User: Which surface does this minibinder cover on its target, the stress-induced morphogen from Candidatus Pelagibacteraceae?

Target: MNAETLIKKKLLNNLGINEVEVVNNSHLHQNHQQSPNNGISHFKLIIKDKQLSELPKVKSHQKIYSCLSEEMKSFIHALEIEIINA

Starting binder: QTPSERMFELLLAIMGESDTLKEVAAGFKKRGIPFEMDKDDNILWRDKKGRPVFRIINGNIFIFMN

Predicted structure:
């Protein structure tokens, strides 16, 4: 399963989030010498979710990082999150 | 579990009990964990080798797994 599909699946299954855009930003973080996935290790998530957008940013980010904690320990080397009011 | 993985889990725990970046910093301070904070509340935590582990800039949280 590719990285984007896995990320979307986990956000849907664990947090009920179905409006997610996954952006590969590996080219914006140039000094990553040990990428295991053909240079794809830096992602930005653009998430449309009303409930998350109403939380303090620390709380909403914590929920997303917790949901993806195994992927953060595996192939995600940097993760940026933007949450938009749905 | 590596030291970076333990620190990531600790960061998640601190974030889960915090509403603001100042509370995250206080959570690190309470546990005796050093961090750098500038005048604009940007936070940087480094491992023993000086490598960035996570960074908070203008309210955006960037986590780097070394």
């Amino acid at each position: 399963m590719n990285a984007e599909t896995l990320i979307k699946k986990k956000l849907l299954n664990n947090l009920g989030i179905n409006e997610v855009e996954v952006v590969n930003n590996s080219h914006l973080h140039q000094n990553h010498q040990q990428s295991p996935n053909n240079g794809i290790s830096h992602f930005k998530l653009i998430i449309k979710d009303k409930q998350l957008s109403e939380l303090p940013k620390v709380k909403s980010h914590q929920k997303i990082y917790s949901c993806l904690s195994e992927e953060m320990k595996s192939f995600i080397h940097a993760l940026e999150i933007e949450i938009i009011n749905a | 579990q590596t030291p970076s993985e333990r620190m990531f889990e600790l960061l998640l725990a601190i974030m889960g009990e915090s509403d603001t970046l100042k509370e995250v910093a206080a959570g690190f301070k309470k546990r005796g964990i050093p961090f750098e904070m500038d005048k604009d509340d940007n936070i940087l935590w480094r491992d023993k080798k000086g490598r960035p582990v996570f960074r908070i800039i203008n309210g955006n949280i960037f986590i780097f797994m070394n």

Reply: It covers a helical face running from target Lys57 to Lys73, and the neighbouring loop and strand. The binder's first helix lies against that face, and its fourth strand reaches toward the target's strand. Every structure and outcome here comes from computation, with nothing measured in an experiment. Each design is compared with the best so far, called the working design.

User: What do Leu12→Gly, Glu17→Lys and Gly59→Asn do?

Reply: They are predicted to destabilize the complex, so the starting design stays. In the binder's first helix, Leu12 rests against target Tyr65, and its backbone hydrogen-bonds to target Gln62. Glycine loses both contacts and may loosen the helix, though its effect is not isolated.

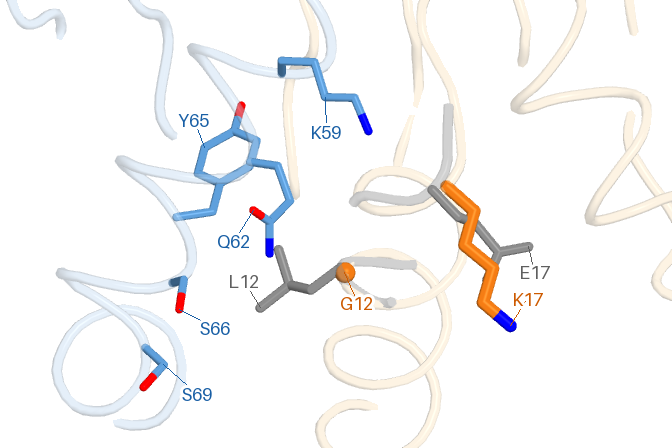
Leu12→Gly and Glu17→Lys near target Lys59, Gln62 and Tyr65, with old side chains gray, new ones orange and target residues blue. In every panel, a dashed line is a polar contact in that particular model; the text counts only contacts that most of the models share.

User: How about Phe8→Tyr, Ser18→Ile and Asn58→Asp?

Reply: Predicted affinity rises, and this becomes the working design. Binder Tyr8 keeps the ring's contacts with target Tyr65, Ser69 and Met72 and adds a hydrogen bond to the backbone of Tyr65. In a binder loop, Ile18 gains nonpolar contact with target Val58, while binder Asp58 only grazes target Lys57. Any of the three could contribute.

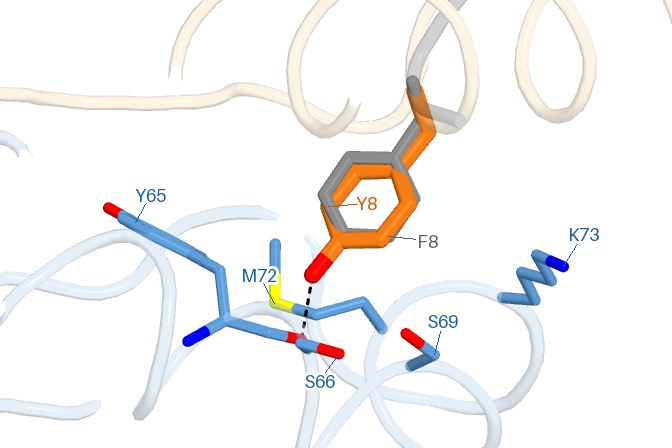
Phe8→Tyr beside target Tyr65, Ser69 and Met72.

User: And Ile63→Tyr with Asn66→Ile?

Reply: Predicted affinity falls sharply, so neither is kept. On the binder's fourth strand, Ile63 fits against target Tyr65 and Met72. Tyrosine gains backbone pairing with target Leu79 but loses the Tyr65 contacts, perhaps because its ring is too bulky. The binder's terminal residue had little contact to lose.

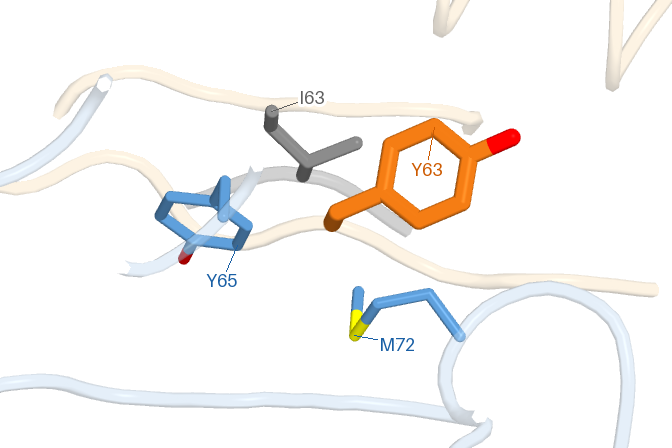
Ile63→Tyr beside target Tyr65 and Met72.

User: What follows from Gln1→Gly and Met15→Phe?

Reply: The pair is predicted to destabilize the complex and is dropped. Binder Met15 reaches from the first helix to target Val58, His61 and Gln62, whereas phenylalanine misses His61. A flexible chain may follow this surface better than a rigid ring. Binder Gln1 only skimmed target Lys73.

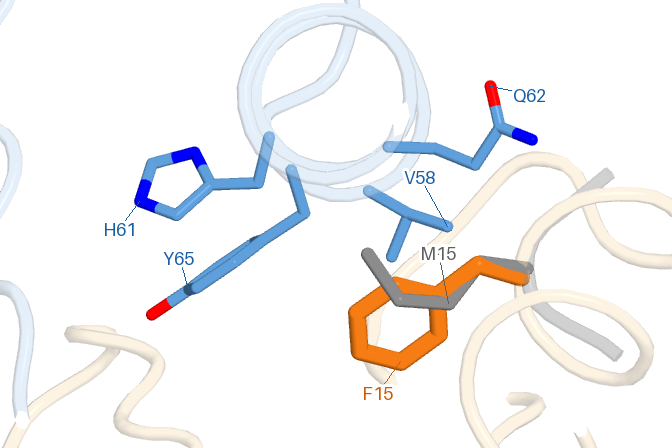
Met15→Phe among target Val58, His61 and Gln62.

User: What about Glu17→Asp, Ile63→Met and Met65→Phe?

Reply: Predicted affinity decreases greatly, and the working design stands. Binder Ile63 and Met65 both touched target Met72, and the backbone of Met65 paired with target His77. The new binder cannot be placed reliably on the target, so there are no new contacts to explain the result.

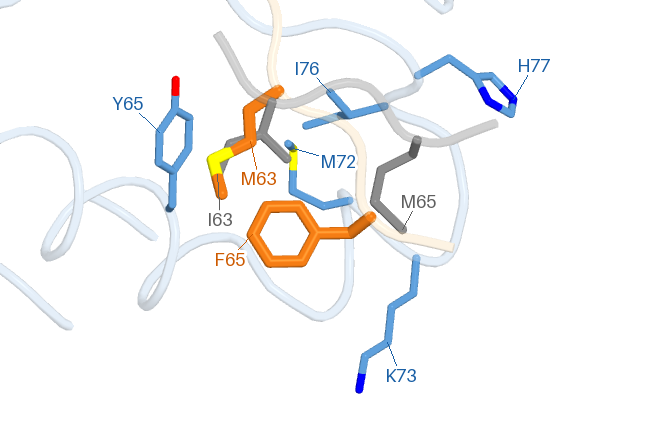
Ile63→Met and Met65→Phe with target Tyr65, Met72 and His77.

User: How do Glu5→Asp, Leu12→Gln and Thr20→Lys fare?

Reply: They are predicted to destabilize the complex severely and are discarded. Binder Gln12 only brushes target Gln62, Tyr65 and Ser66, all of which leucine engaged. The other two positions keep similar contacts, so the loss of leucine's nonpolar surface is a plausible cause.

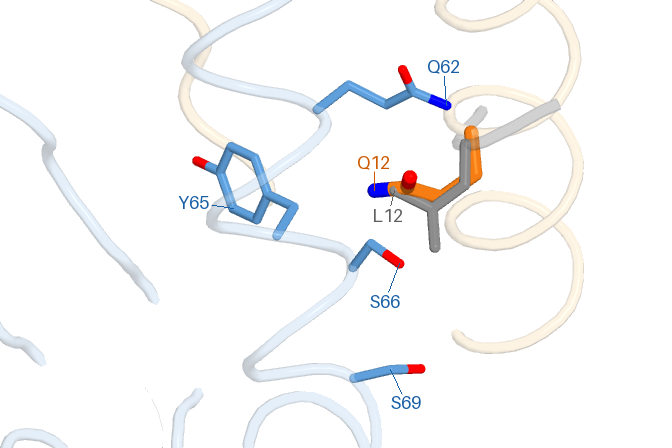
Leu12→Gln near target Gln62, Tyr65 and Ser66.

User: What happens with Glu9→Leu and Ile61→Phe?

Reply: Predicted affinity falls steeply, so both are left behind. Uncharged leucine cannot keep the salt bridge from binder Glu9 to target Lys73. Binder Phe61 adds contact with target Tyr65, but nearby binder Ile63 loses its hydrogen bond to that residue. Either lost charge pairing or a crowded strand could be responsible.

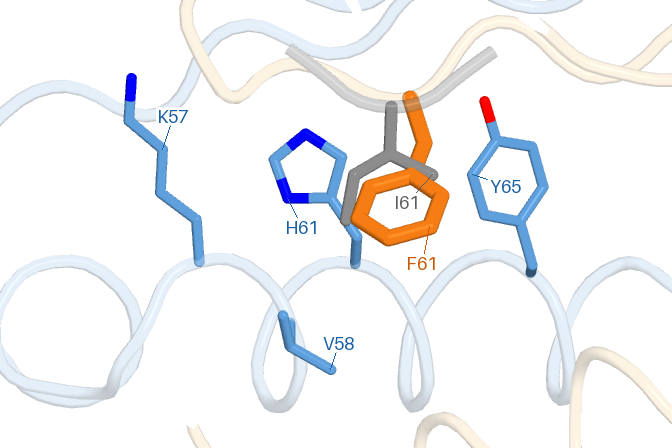
Ile61→Phe beside target Val58, His61 and Tyr65.

User: And Tyr8→Phe, Ile18→Ser and Phe62→Thr?

Reply: Predicted affinity increases, making this the working design. Two substitutions restore starting residues, giving up the hydroxyl's hydrogen bond and isoleucine's packing against target Val58. Binder Thr62 touches target Glu80 as phenylalanine did, and binder Asn60 gains a hydrogen bond to it. Threonine favors strands and may suit this polar neighbour, though it is not tested alone.

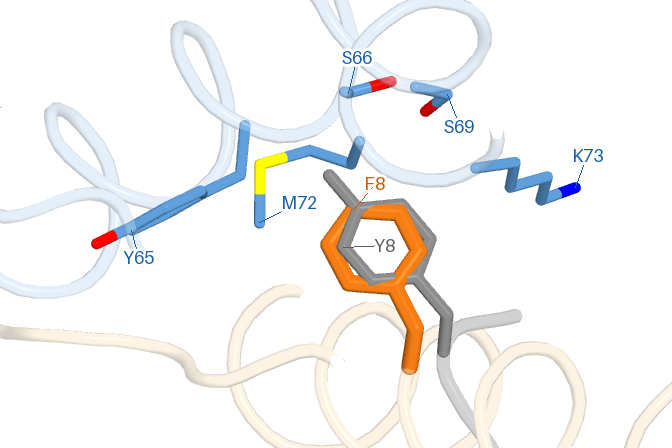
Tyr8→Phe beside target Tyr65, Ser69 and Met72.

User: What do Ser18→Asn, Ile61→Asn and Ile63→Pro do?

Reply: They are predicted to destabilize the complex greatly, and none is kept. The binder's two isoleucines covered target His61, Tyr65 and Met72 and paired through their backbones with target Ile81 and Leu79. Those contacts vanish and the binder shifts. Proline lacks the amide hydrogen used in strand pairing, and asparagine is polar, so both may contribute.

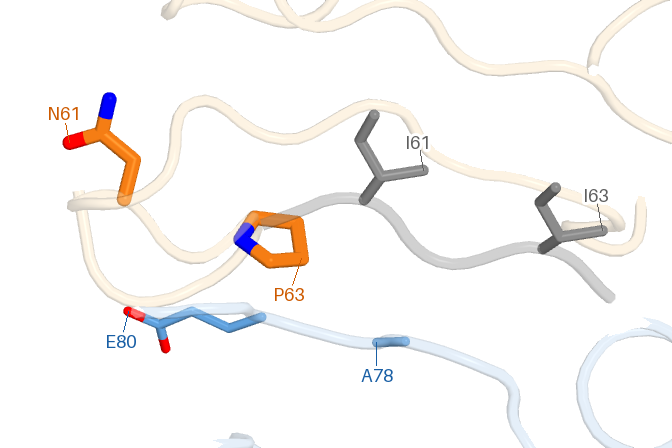
Ile61→Asn and Ile63→Pro near target Ala78 and Glu80, with the old binder overlaid on the new pose.

User: How about Met15→Val with Thr62→Ser?

Reply: Predicted affinity decreases, leaving the working design in place. Binder Val15 keeps target Gln62 but no longer reaches Val58 or His61, and binder Ser62 loses target Glu80. Both side chains are smaller, and probably cover the surface less well.

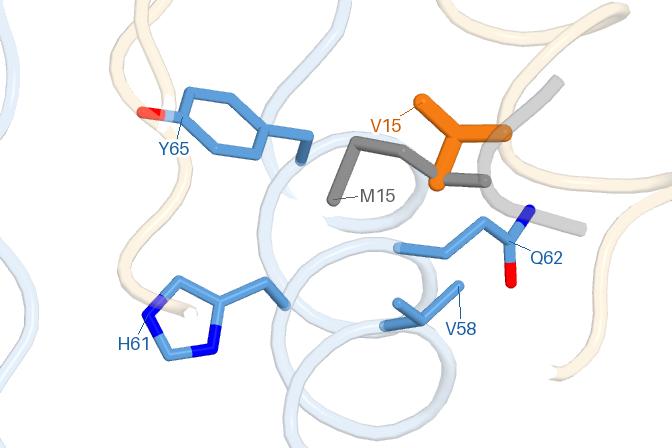
Met15→Val among target Val58, His61 and Gln62.

User: What comes of Gly16→Ser and Ile61→Asn?

Reply: A large fall in predicted affinity rules out the pair. Binder Asn61 hydrogen-bonds to target His61 but loses isoleucine's packing against target Tyr65 and its pairing with target Ile81. Neither that bond nor a new contact from binder Ser16 to target Gln62 appears to compensate.

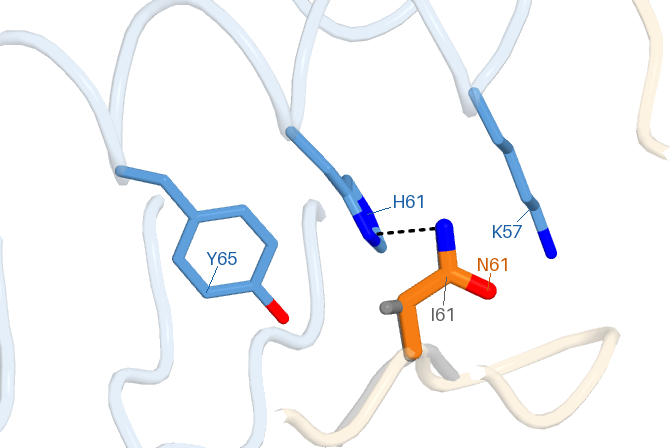
Ile61→Asn beside target Lys57, His61 and Tyr65.

User: And Leu21→Ala with Trp45→Ala?

Reply: These are predicted to stabilize the complex, and both enter the working design. Position 21, in the binder's second helix, only grazes target Val58 before and after, while position 45, in its second strand, has no lasting target contact. Elsewhere, binder Phe8 gains target Lys73 and binder Met15 gains target Tyr65, but other contacts disappear. The contacts do not clearly explain the gain.

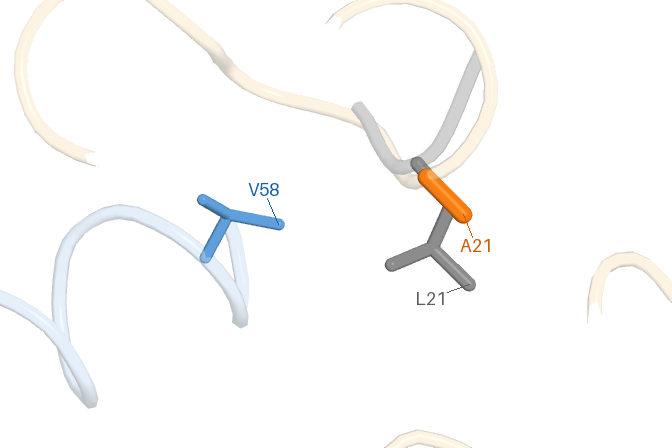
Leu21→Ala near target Val58.

User: What about Glu5→Gly, Ile61→Met and Ile63→Leu?

Reply: Predicted affinity is essentially unchanged, so the working design stays. Binder Met61 and Leu63 preserve backbone pairing with target Ile81 and Leu79 while their side-chain contacts shift, suggesting that some nonpolar replacements fit. Binder Gly5 gives up most contact with target Lys73.

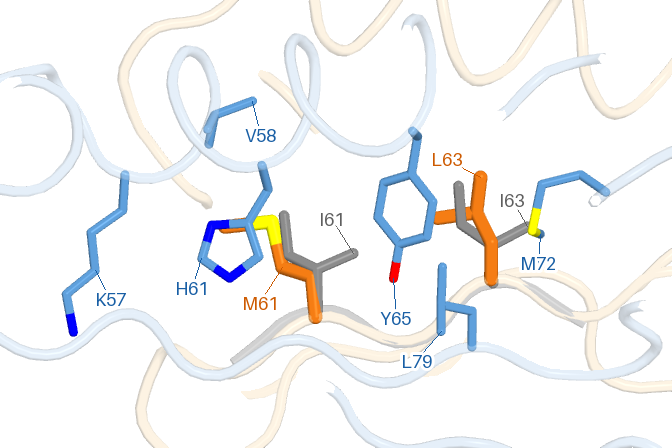
Ile61→Met and Ile63→Leu with target His61, Tyr65, Met72 and Leu79.

User: How do Thr62→Phe and Ile63→Val fare?

Reply: Predicted affinity falls, and neither is adopted. Binder Val63 still touches target Tyr65 and Met72 but loses pairing with target Leu79. Binder Phe62 still touches target Glu80. The result fits a preference for threonine there, although valine could also account for it.

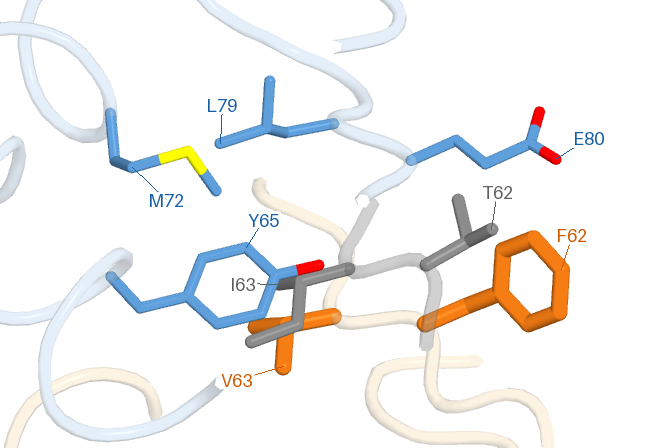
Ile63→Val and Thr62→Phe with target Tyr65, Met72, Leu79 and Glu80.

User: What do Glu9→Asp, Gly16→Asn and Ser18→Ala do?

Reply: Predicted affinity holds about level, and they are not carried forward. Binder Asp9 is shorter but still acidic, and keeps the salt bridge to target Lys73. Binder positions 16 and 18 still bond to target Lys59 through their backbones, which may explain their tolerance of these side chains.

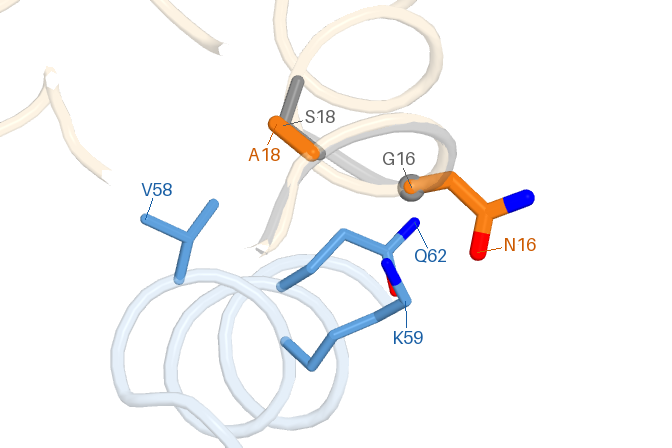
Gly16→Asn and Ser18→Ala near target Val58, Lys59 and Gln62.

User: And Phe8→Tyr, Leu12→Asn and Gly59→Gln?

Reply: Together they are predicted to destabilize the complex, so they are set aside. Binder Tyr8 again bonds to the target backbone, and binder Gln59 leans on target Lys57. Binder Asn12, however, trades leucine's contacts for a hydrogen bond to the backbone of target Ser66. Since Tyr8 appeared in an earlier improvement, Asn12 is the likelier liability.

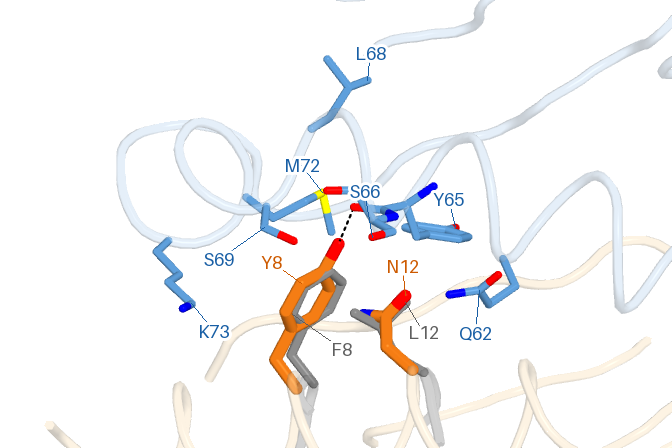
Phe8→Tyr and Leu12→Asn with target Gln62, Tyr65, Ser66 and Met72.

User: What happens with Glu5→Lys, Leu12→Met and Met15→Phe?

Reply: Predicted affinity decreases, and the working design remains. Binder Met12 keeps target Tyr65 but loses Gln62 and Ser66. Binder Phe15 gains a backbone bond to target Lys59 but loses His61 and Tyr65. Binder Lys5 also puts a like charge beside target Lys73, so all three may carry a cost.

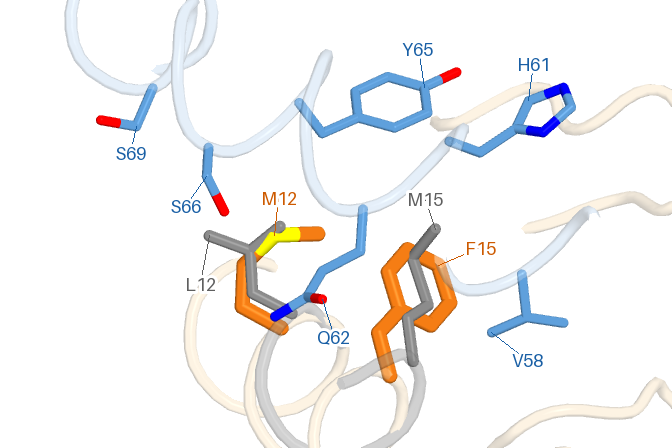
Met15→Phe and Leu12→Met with target His61, Gln62, Tyr65 and Ser66.

User: How about Phe8→Met, Ile61→Leu and Phe64→Asn?

Reply: They are predicted to destabilize the complex strongly and are dropped. Binder positions 8 and 61 both stop packing against target Tyr65, with Leu61 touching target Lys57 and Val58 instead. Binder Asn64 retains little of the ring's contact with target Ala78. Thinner nonpolar coverage may explain the loss.

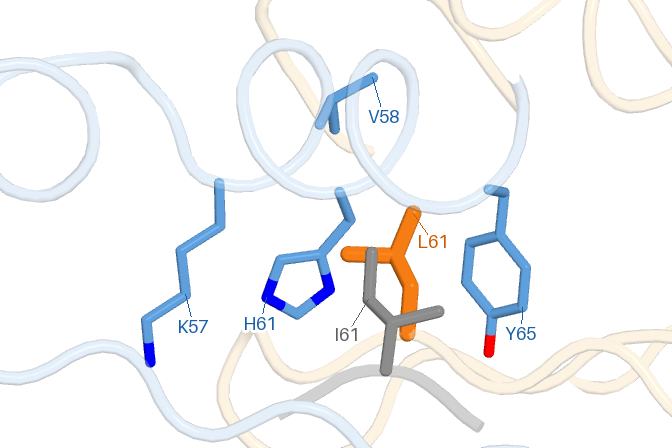
Ile61→Leu beside target Lys57, Val58, His61 and Tyr65.

User: What about Met15→Lys, Ala21→Glu and Ile63→Ala?

Reply: Predicted affinity falls a long way, so none is retained. Binder Lys15 loses all of methionine's contacts, and binder Glu21 has no lasting contact with the target. Binder Ala63 keeps its backbone pairing but no longer reaches target Met72. Charge near a nonpolar patch and a shortened strand side chain could both hurt.

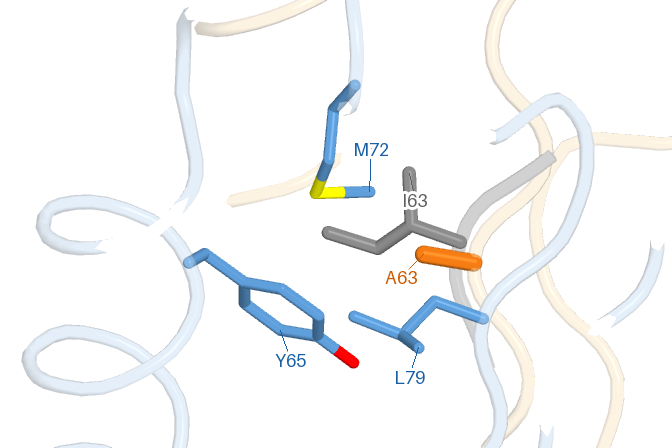
Ile63→Ala beside target Tyr65, Met72 and Leu79.

User: Which design comes out best, and what does this target want from a binder?

Reply: The best carries Leu21→Ala, Trp45→Ala, Asn58→Asp and Phe62→Thr. Its predicted affinity is far above the starting design's, and its interface is modelled with confidence.

Best design: QTPSERMFELLLAIMGESDTAKEVAAGFKKRGIPFEMDKDDNILARDKKGRPVFRIIDGNITIFMN

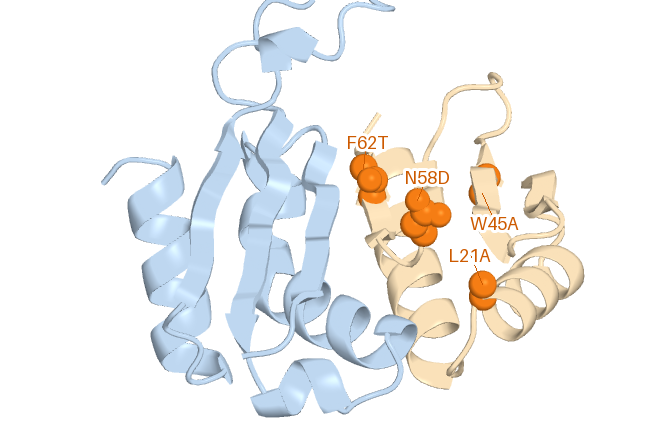
The whole final complex, with the target pale blue, the binder pale orange and side chains that differ from the start as orange spheres.

The predictions favor nonpolar coverage of target Val58, His61, Tyr65 and Met72. On the binder's first helix, that means an aromatic ring at 8, leucine at 12 and flexible methionine at 15. On its fourth strand, isoleucines at 61 and 63 cover the target helix while pairing with the target strand, and methionine at 61 with leucine at 63 is tolerated. Threonine is favored between them, facing target Glu80, and binder Phe64 and Met65 extend the interface to target Ala78 and His77.

At the edges, the favored designs keep an acidic residue at binder position 9 for target Lys73, and offer Asp19 and backbone hydrogen bonds to target Lys59. The predictions argue against glycine or polar residues at binder position 12, against phenylalanine, valine or lysine at 15, against asparagine at 61, and against proline, tyrosine or alanine at 63. Even some conservative strand substitutions appear in poorer designs, so shape seems to matter alongside nonpolar character. Because the substitutions came in groups, each preference remains an inference.